# Refining a nanobody against a URI-domain protein

The target is a putative endonuclease containing a URI domain, from Bacteroidota.

Target sequence: MYVVYAIKSTVANRIYVGFTSDLKRRMREHNSGKTKSTKGFMPWELIYTEEVETRVLARIREKYWKSGIGKEKLKSLISD

Starting nanobody, numbered sequentially along its chain: DVQLVESGGGLVQPGGSLRLSCAASGFIFSIKAMGWFRQAPGKEREFIGAINYDGDKTYYAVSEKGRFTISRDNSKNTLYLQMNSLRPEDTAVYYCAASNPHSRRYSNQGLYDYWGQGTLVTVSS

The two are predicted to dock like this:
């Protein structure tokens, strides 16, 4: 089982999408400066999760949420 | 099969307390934001509050100041609503809901992906 997730920077207009087998550990890594691609825009806030059964499915869903359409949907979930 | 099943509803006198439970199955409970809503007869469904995926942040409707407490136990896949100082106007069907979005718009019931069937709470003297 994998979790596909999206996080938003609290200090910049940035969204990061990834997947993990352990969401709680991964969120700590993002918010403790241990992930090169996200350390420059800490802190990060979780904005979306979904579970998938396999790593192959996780990569497919990650690619969707990284796409322009996926990013726009993510922005609509956090906008008012 | 995704299921959310509320329990613990019933008849209670004004001033009383009640603890509602919401048992979750068919999905990973510990990665979902969870919310409580209620619907009184003839009224629209109303937001009570929400709790984030790991339970360290809660959000409450302004109208529910200090009487209700939301908690969760991720080891038991269960969401809770502790209700104190109950009043006749708290009479409603109470619903739990689960959300893939983790936005601050928790009061927007359209963001919730899964819903329970509800449990009736009646507050009457």
């Amino acid at each position: 089982m994998y979790v596909v997730y999206a996080i938003k920077s609290t200090v910049a207009n940035r969204i990061y999408v990834g997947f993990t087998s352990d969401l709680k550990r991964r969120m700590r890594e993002h918010n403790s400066g241990k992930t090169k691609s996200t350390k420059g825009f800490m802190p990060w806030e979780l904005i979306y999760t979904e579970e998938v059964e396999t790593r192959v499915l996780a990569r497919i869903r990650e690619k969707y949420w990284k796409s322009g359409i996926g990013k726009e949907k993510l922005k609509s979930l956090i906008s008012d | 099969d995704v299921q959310l099943v509320e329990s613990g509803g019933g008849l209670v006198q004004p001033g009383g307390s009640l603890r509602l439970s919401c048992a979750a199955s068919g999905f990973i409970f510990s990665i979902k934001a969870m919310g409580w809503f209620r619907q009184a007869p003839g009224k629209e469904r109303e937001f009570i509050g929400a709790i984030n995926y790991d339970g360290d942040k809660t959000y409450y409707a302004v109208s529910e100041k200090g009487r209700f407490t939301i908690s969760r136990d991720n080891s038991k896949n269960t969401l809770y609503l502790q209700m104190n100082s109950l009043r006749p106007e708290d009479t409603a069907v109470y619903y739990c809901a689960a959300s893939n979005p983790h936005s601050r718009r928790y009061s927007n019931q359209g963001l919730y992906d899964y819903w329970g069937q509800g449990t009736l709470v009646t507050v009457s003297s």

Every structure and binding outcome here comes from computation, not from experiment.

## Step 1: N100S + S103G + R104N

Should you prioritize N100S + S103G + R104N, all in the binder's CDR3 loop? Yes, predicted binding rises, and all three carry forward.

Serine 100 keeps asparagine's contact with target Y48 and its backbone pairing with target T49, and adds another hydrogen bond to that backbone. Position 103 loses its hydrogen bond to target L77, and position 104 its salt bridge with target E45, while binder R105 reaches target I78. The gains may outweigh the losses, but no single substitution can take the credit.

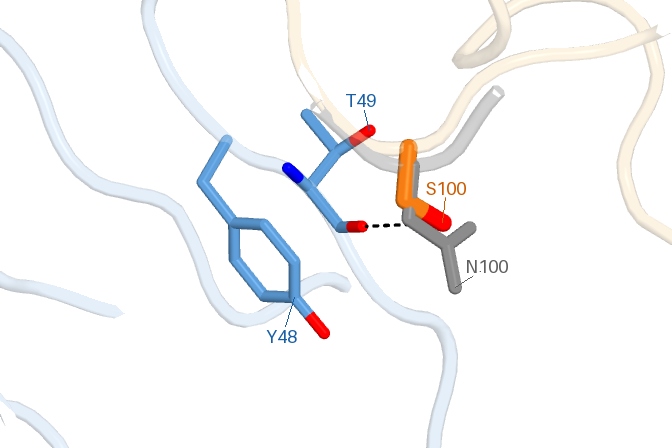
N100S beside target Y48 and T49, with the old side chain gray, the new one orange and target residues blue. Each close-up shows one of several predicted models, with close polar atoms joined by dashes; the text follows the consensus of the predictions, so the two can differ.

## Step 2: I31L + S100Y + P101L

Does I31L + S100Y + P101L hurt or help? It hurts predicted binding badly and is dropped.

In the best design so far, I31 in CDR1 rests against target V3, L23, T49 and E51, S100 pairs with target T49, and P101 meets target L77. The variant cannot be placed reliably on the target, so there are no new contacts to explain the loss.

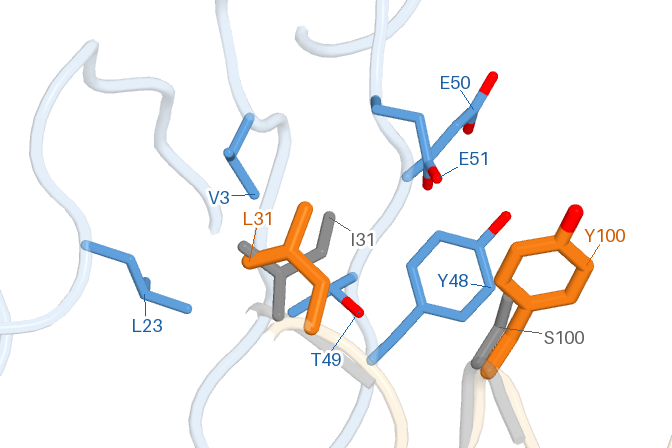
I31L and S100Y with target V3, L23 and Y48 through E51.

## Step 3: Y53W + H102L + R105L

Does Y53W + H102L + R105L bind more tightly or more loosely than the best design so far? More loosely, by prediction, so it is set aside.

Tryptophan 53 in CDR2 adds target K24 and M27 to tyrosine's partners, L23 and L46. However, leucine 102 loses histidine's hold on the target strand from L46 to T49, and binder S100 loses its backbone pairing. Leucine 105 touches target L77 and I78 but lacks arginine's hydrogen bonds and its salt bridge with target D80. These losses probably outweigh the extra packing.

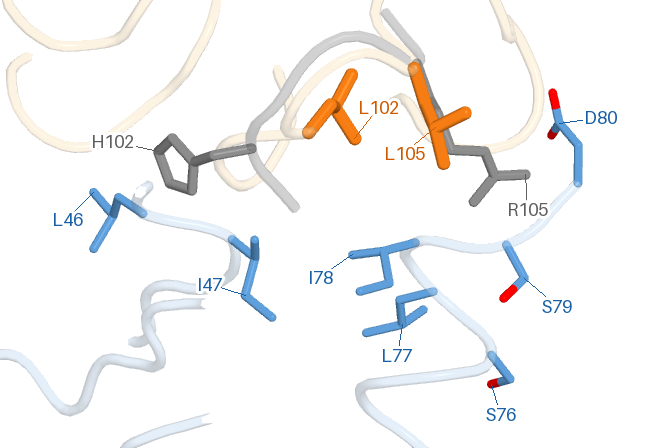
R105L and H102L with target L46, I47 and S76 through D80.

## Step 4: P101V + G103S

Does P101V + G103S make the nanobody a weaker binder? No, it is predicted to be a stronger one, and both substitutions are kept.

Valine 101 lies against target L77, as proline did. Position 103 returns to serine and meets target I78, whereas glycine only grazed target L46. Binder I31 loses touch with target E51. Either the new contact or release from proline's rigid ring could explain the gain.

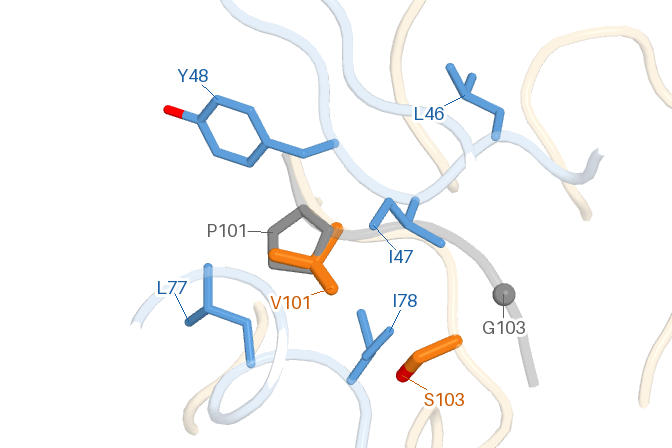
P101V and G103S with target L46 through Y48, L77 and I78.

## Step 5: I31F + S100N

Is I31F + S100N worth prioritizing? No, computed binding falls, and the pair is discarded.

Phenylalanine 31 retains target V3 and L23 and the hydrogen bond to target T49, but no longer packs against that threonine. Asparagine 100 keeps serine's contacts and adds packing with T49, and binder H102 gains contacts with target Y48 and T49. With so much gained, the contacts do not readily explain the decline.

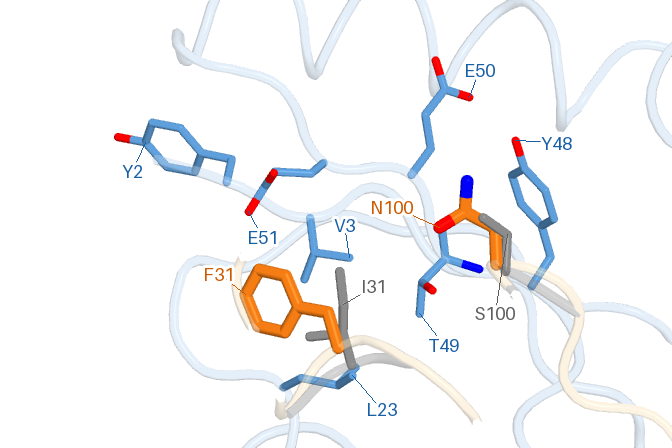
I31F and S100N with target V3, L23 and Y48 through E51.

## Step 6: R105H

Does R105H help or hurt? It hurts predicted binding, so arginine stays.

Binder R105 hydrogen bonds to the target backbone at S76 and L77 and forms a salt bridge with D80. Histidine still lies along target I78, S79 and D80, but trades those polar links for a hydrogen bond to the S79 backbone. A shorter, mostly neutral side chain probably suits this acidic chain end less well.

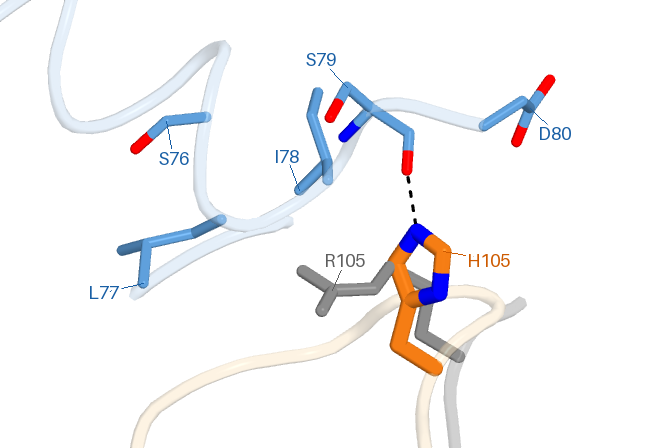
R105H beside target S76 through D80.

## Step 7: V101I + H102F + S103Y

Would V101I + H102F + S103Y tighten or loosen binding? It is predicted to loosen it greatly, and none of the three is kept.

Each side chain touches more of the target: isoleucine 101 adds Y48, phenylalanine 102 adds Y48 and T49, and tyrosine 103 adds K8 and I47. The backbone pairing with target I47 survives. Crowding is possible, but the contacts alone do not account for the drop.

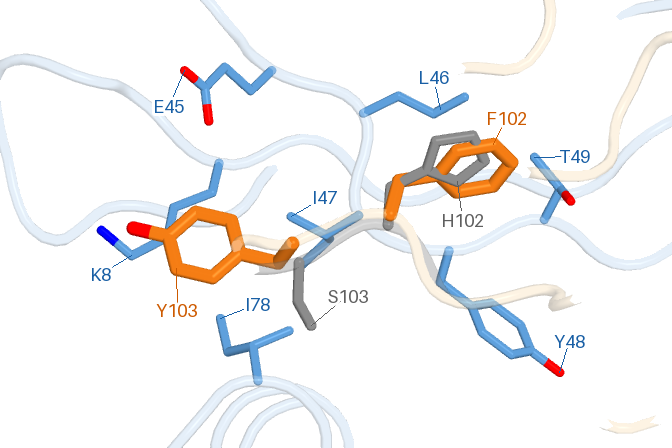
H102F and S103Y with target K8, E45 through T49 and I78.

## Step 8: S100L

Does S100L weaken the binder? Yes, modelled binding is far weaker, and serine remains.

Leucine preserves the backbone pairing with target T49 but loses contact with target Y48. A new salt bridge between binder K32 and target E51 does not compensate. This lone substitution suggests that a bulky, nonpolar side chain fits poorly where the two backbones meet.

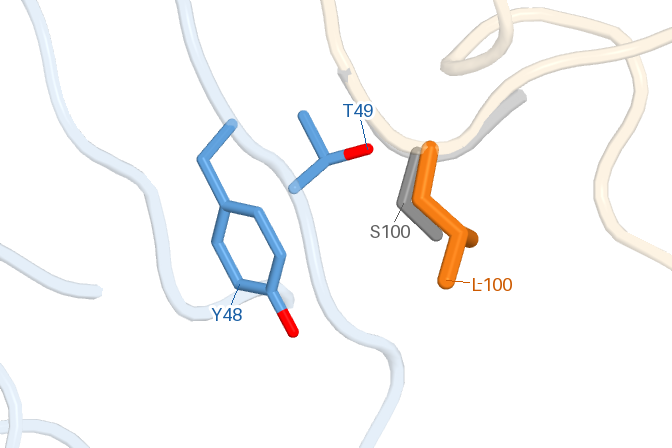
S100L beside target Y48 and T49.

## Step 9: S100D + S103Y

Should S100D + S103Y be high on your list to make? No, expected binding falls, so neither carries forward.

Aspartate 100 keeps serine's contacts, and tyrosine 103 extends from target I78 to E45 and I47. Binder I31 and H102 gain contacts, while binder K57 loses a salt bridge with target E45. That loss, or the cost of partly burying aspartate's charge, may contribute.

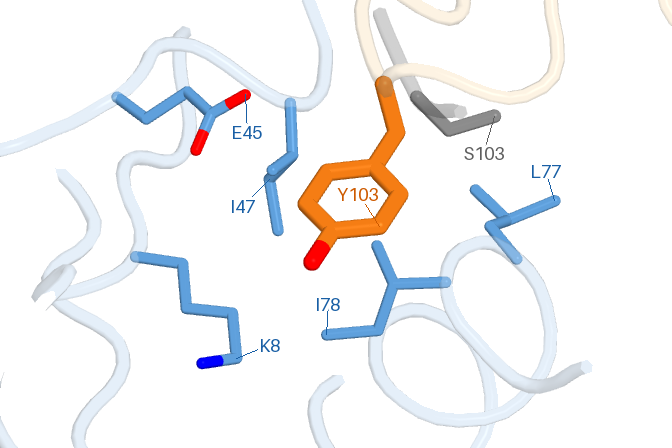
S103Y with target K8, E45, I47, L77 and I78.

## Step 10: R105Q

Is R105Q a help or a hindrance? A hindrance to predicted binding, so it is dropped.

Glutamine touches only target D80, giving up arginine's salt bridge, its hydrogen bonds to the target backbone and its packing with target I78 and S79. Together with R105H, this suggests that polarity is not enough without arginine's reach and charge.

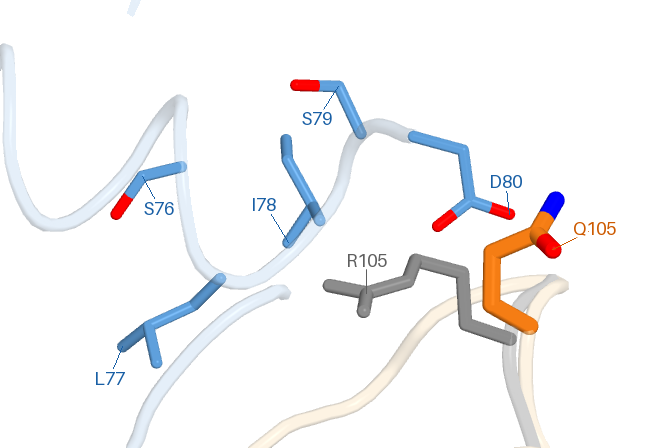
R105Q beside target S76 through D80.

## Step 11: H102V

Does H102V hold the target more tightly or more loosely? Far more loosely in the prediction, and histidine stays.

Valine keeps the contacts with target L46 and I47, including the backbone pairing. Elsewhere, binder Y53 leaves target L23 and binder I31 gains target E51. These modest shifts do not explain so large a loss, although the short, branched valine may fill the site less well than a flat ring.

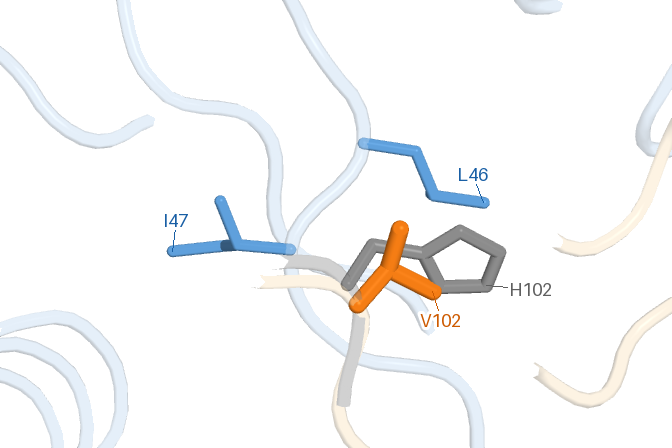
H102V beside target L46 and I47.

## Step 12: I31F + S103N

Does I31F + S103N make a weaker binder? No, predicted binding is about the same, and the best design so far stands.

Phenylalanine 31 swaps packing with target T49 for E51, and asparagine 103 adds a hydrogen bond to the target L77 backbone. Binder D54 and H102 gain contacts, while binder K57 loses its salt bridge. Since I31F is tolerated here, S100N may have caused the decline in step 5, though S103N could be masking a cost.

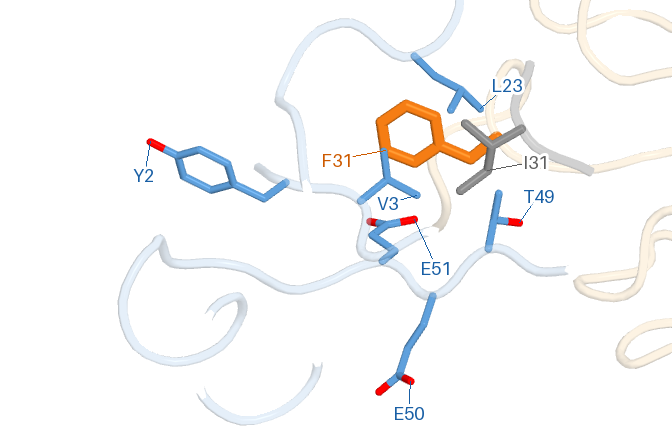
I31F with target Y2, V3, L23 and T49 through E51.

## Step 13: L111F

Should you favor L111F, further along CDR3? No, computed binding falls, and leucine is retained.

Leucine only brushes target L77, whereas phenylalanine settles against it. Binder S103 also gains a hydrogen bond to the L77 backbone, and binder I31 reaches target E51. These added contacts leave the decline unexplained.

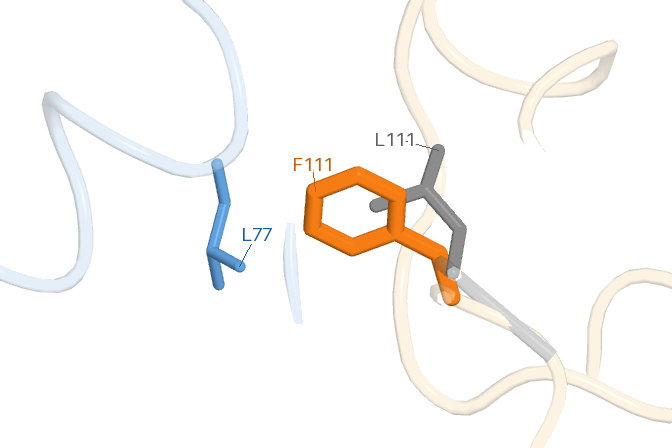
L111F beside target L77.

## Step 14: Y53W + S100F + H102V

Does Y53W + S100F + H102V hurt or help? It hurts predicted binding severely and is discarded.

Tryptophan 53 again adds target K24 and M27, while positions 100 and 102 keep their packing partners and backbone pairings. The contacts show no clear cause, but H102V alone was very costly, as was a bulky leucine at 100, so the tryptophan need not be responsible.

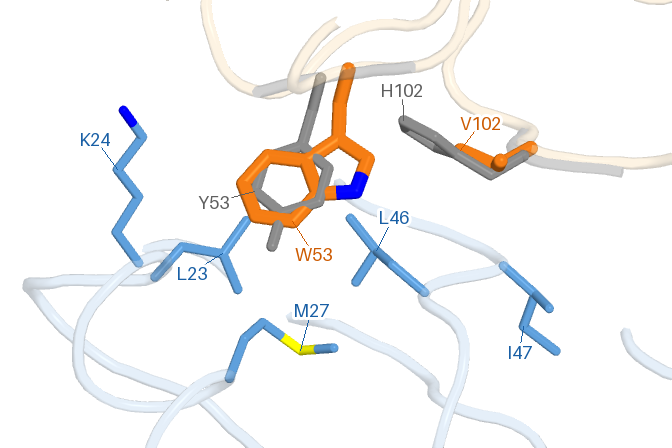
Y53W and H102V with target L23, K24, M27, L46 and I47.

## Step 15: D54L

Would D54L, in CDR2, bind more tightly or more loosely than the best design so far? More tightly, by prediction, and it is kept.

Aspartate had no lasting contact, whereas leucine lies against target K24, plausibly along the lysine's hydrocarbon stem. Binder H102 gains packing with target Y48 and a hydrogen bond to target T49, although binder K57 loses its salt bridge with target E45. Added nonpolar contact and a better-seated histidine may both contribute.

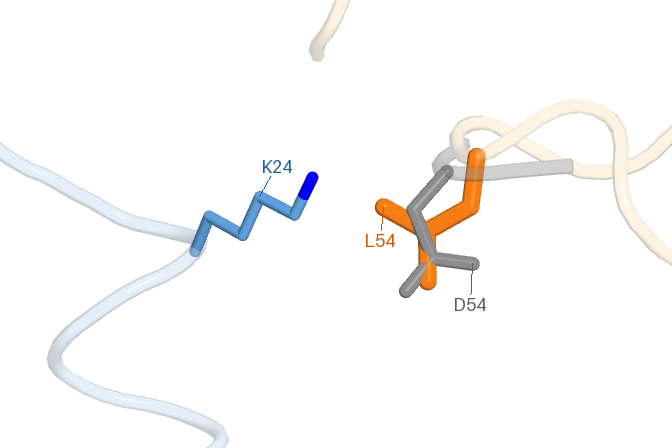
D54L beside target K24.

## Step 16: H102V

With L54 in place, does H102V weaken the binder? Yes, predicted binding is far weaker, and histidine is retained.

Valine holds target L46 and I47 but loses Y48 and T49, including the hydrogen bond to T49. Binder Y53 and L54 lose target L23 and K24 respectively, and binder S100 loses a hydrogen bond to target T49. Histidine may therefore help position both CDR2 and CDR3.

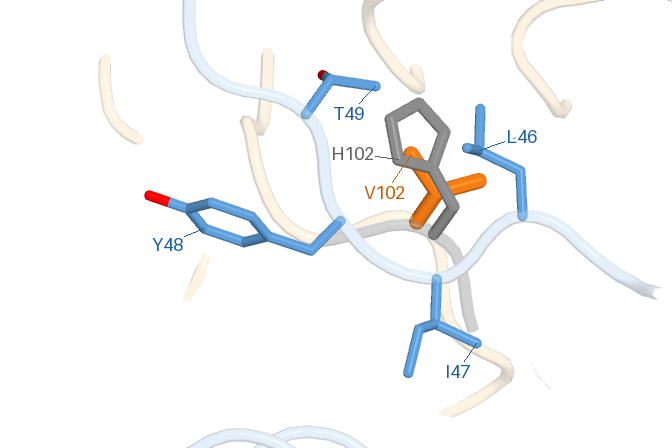
H102V beside target L46 through T49.

## The overall best design

The design from step 15 is the best overall. It differs from the start by D54L + N100S + P101V + R104N and is predicted to bind far better, with a confidently modelled interface.

Final sequence: DVQLVESGGGLVQPGGSLRLSCAASGFIFSIKAMGWFRQAPGKEREFIGAINYLGDKTYYAVSEKGRFTISRDNSKNTLYLQMNSLRPEDTAVYYCAASSVHSNRYSNQGLYDYWGQGTLVTVSS

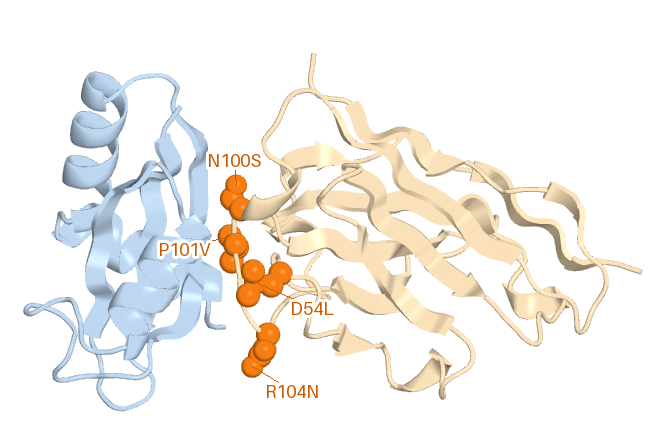
The final complex, with the target pale blue, the binder pale orange and side chains that differ from the start as orange spheres.

## What this target wants from a binder

The predictions favor a CDR3 that pairs with the target's strand, binder position 100 with T49 and position 102 with I47. Small, polar serine is preferred at 100 and histidine at 102. Arginine is favored at 105, where it reaches the target's C-terminal backbone and D80.

Around these anchors, the models favor mostly nonpolar packing: binder I28 on target M1 and E51, I31 on target V3 and L23, Y53 on target L23 and L46, and L54 on target K24. Binder V101 and S103 cover target L77 and I78. Of the retained substitutions, only D54L shows its benefit in isolation.

The predictions argue against bulk at binder position 100, replacing H102 or R105, and phenylalanine at 111. Tyrosine at 103 is also suspect, though it appears only in combinations. Larger aromatic side chains often touch more of this target without improving predicted binding.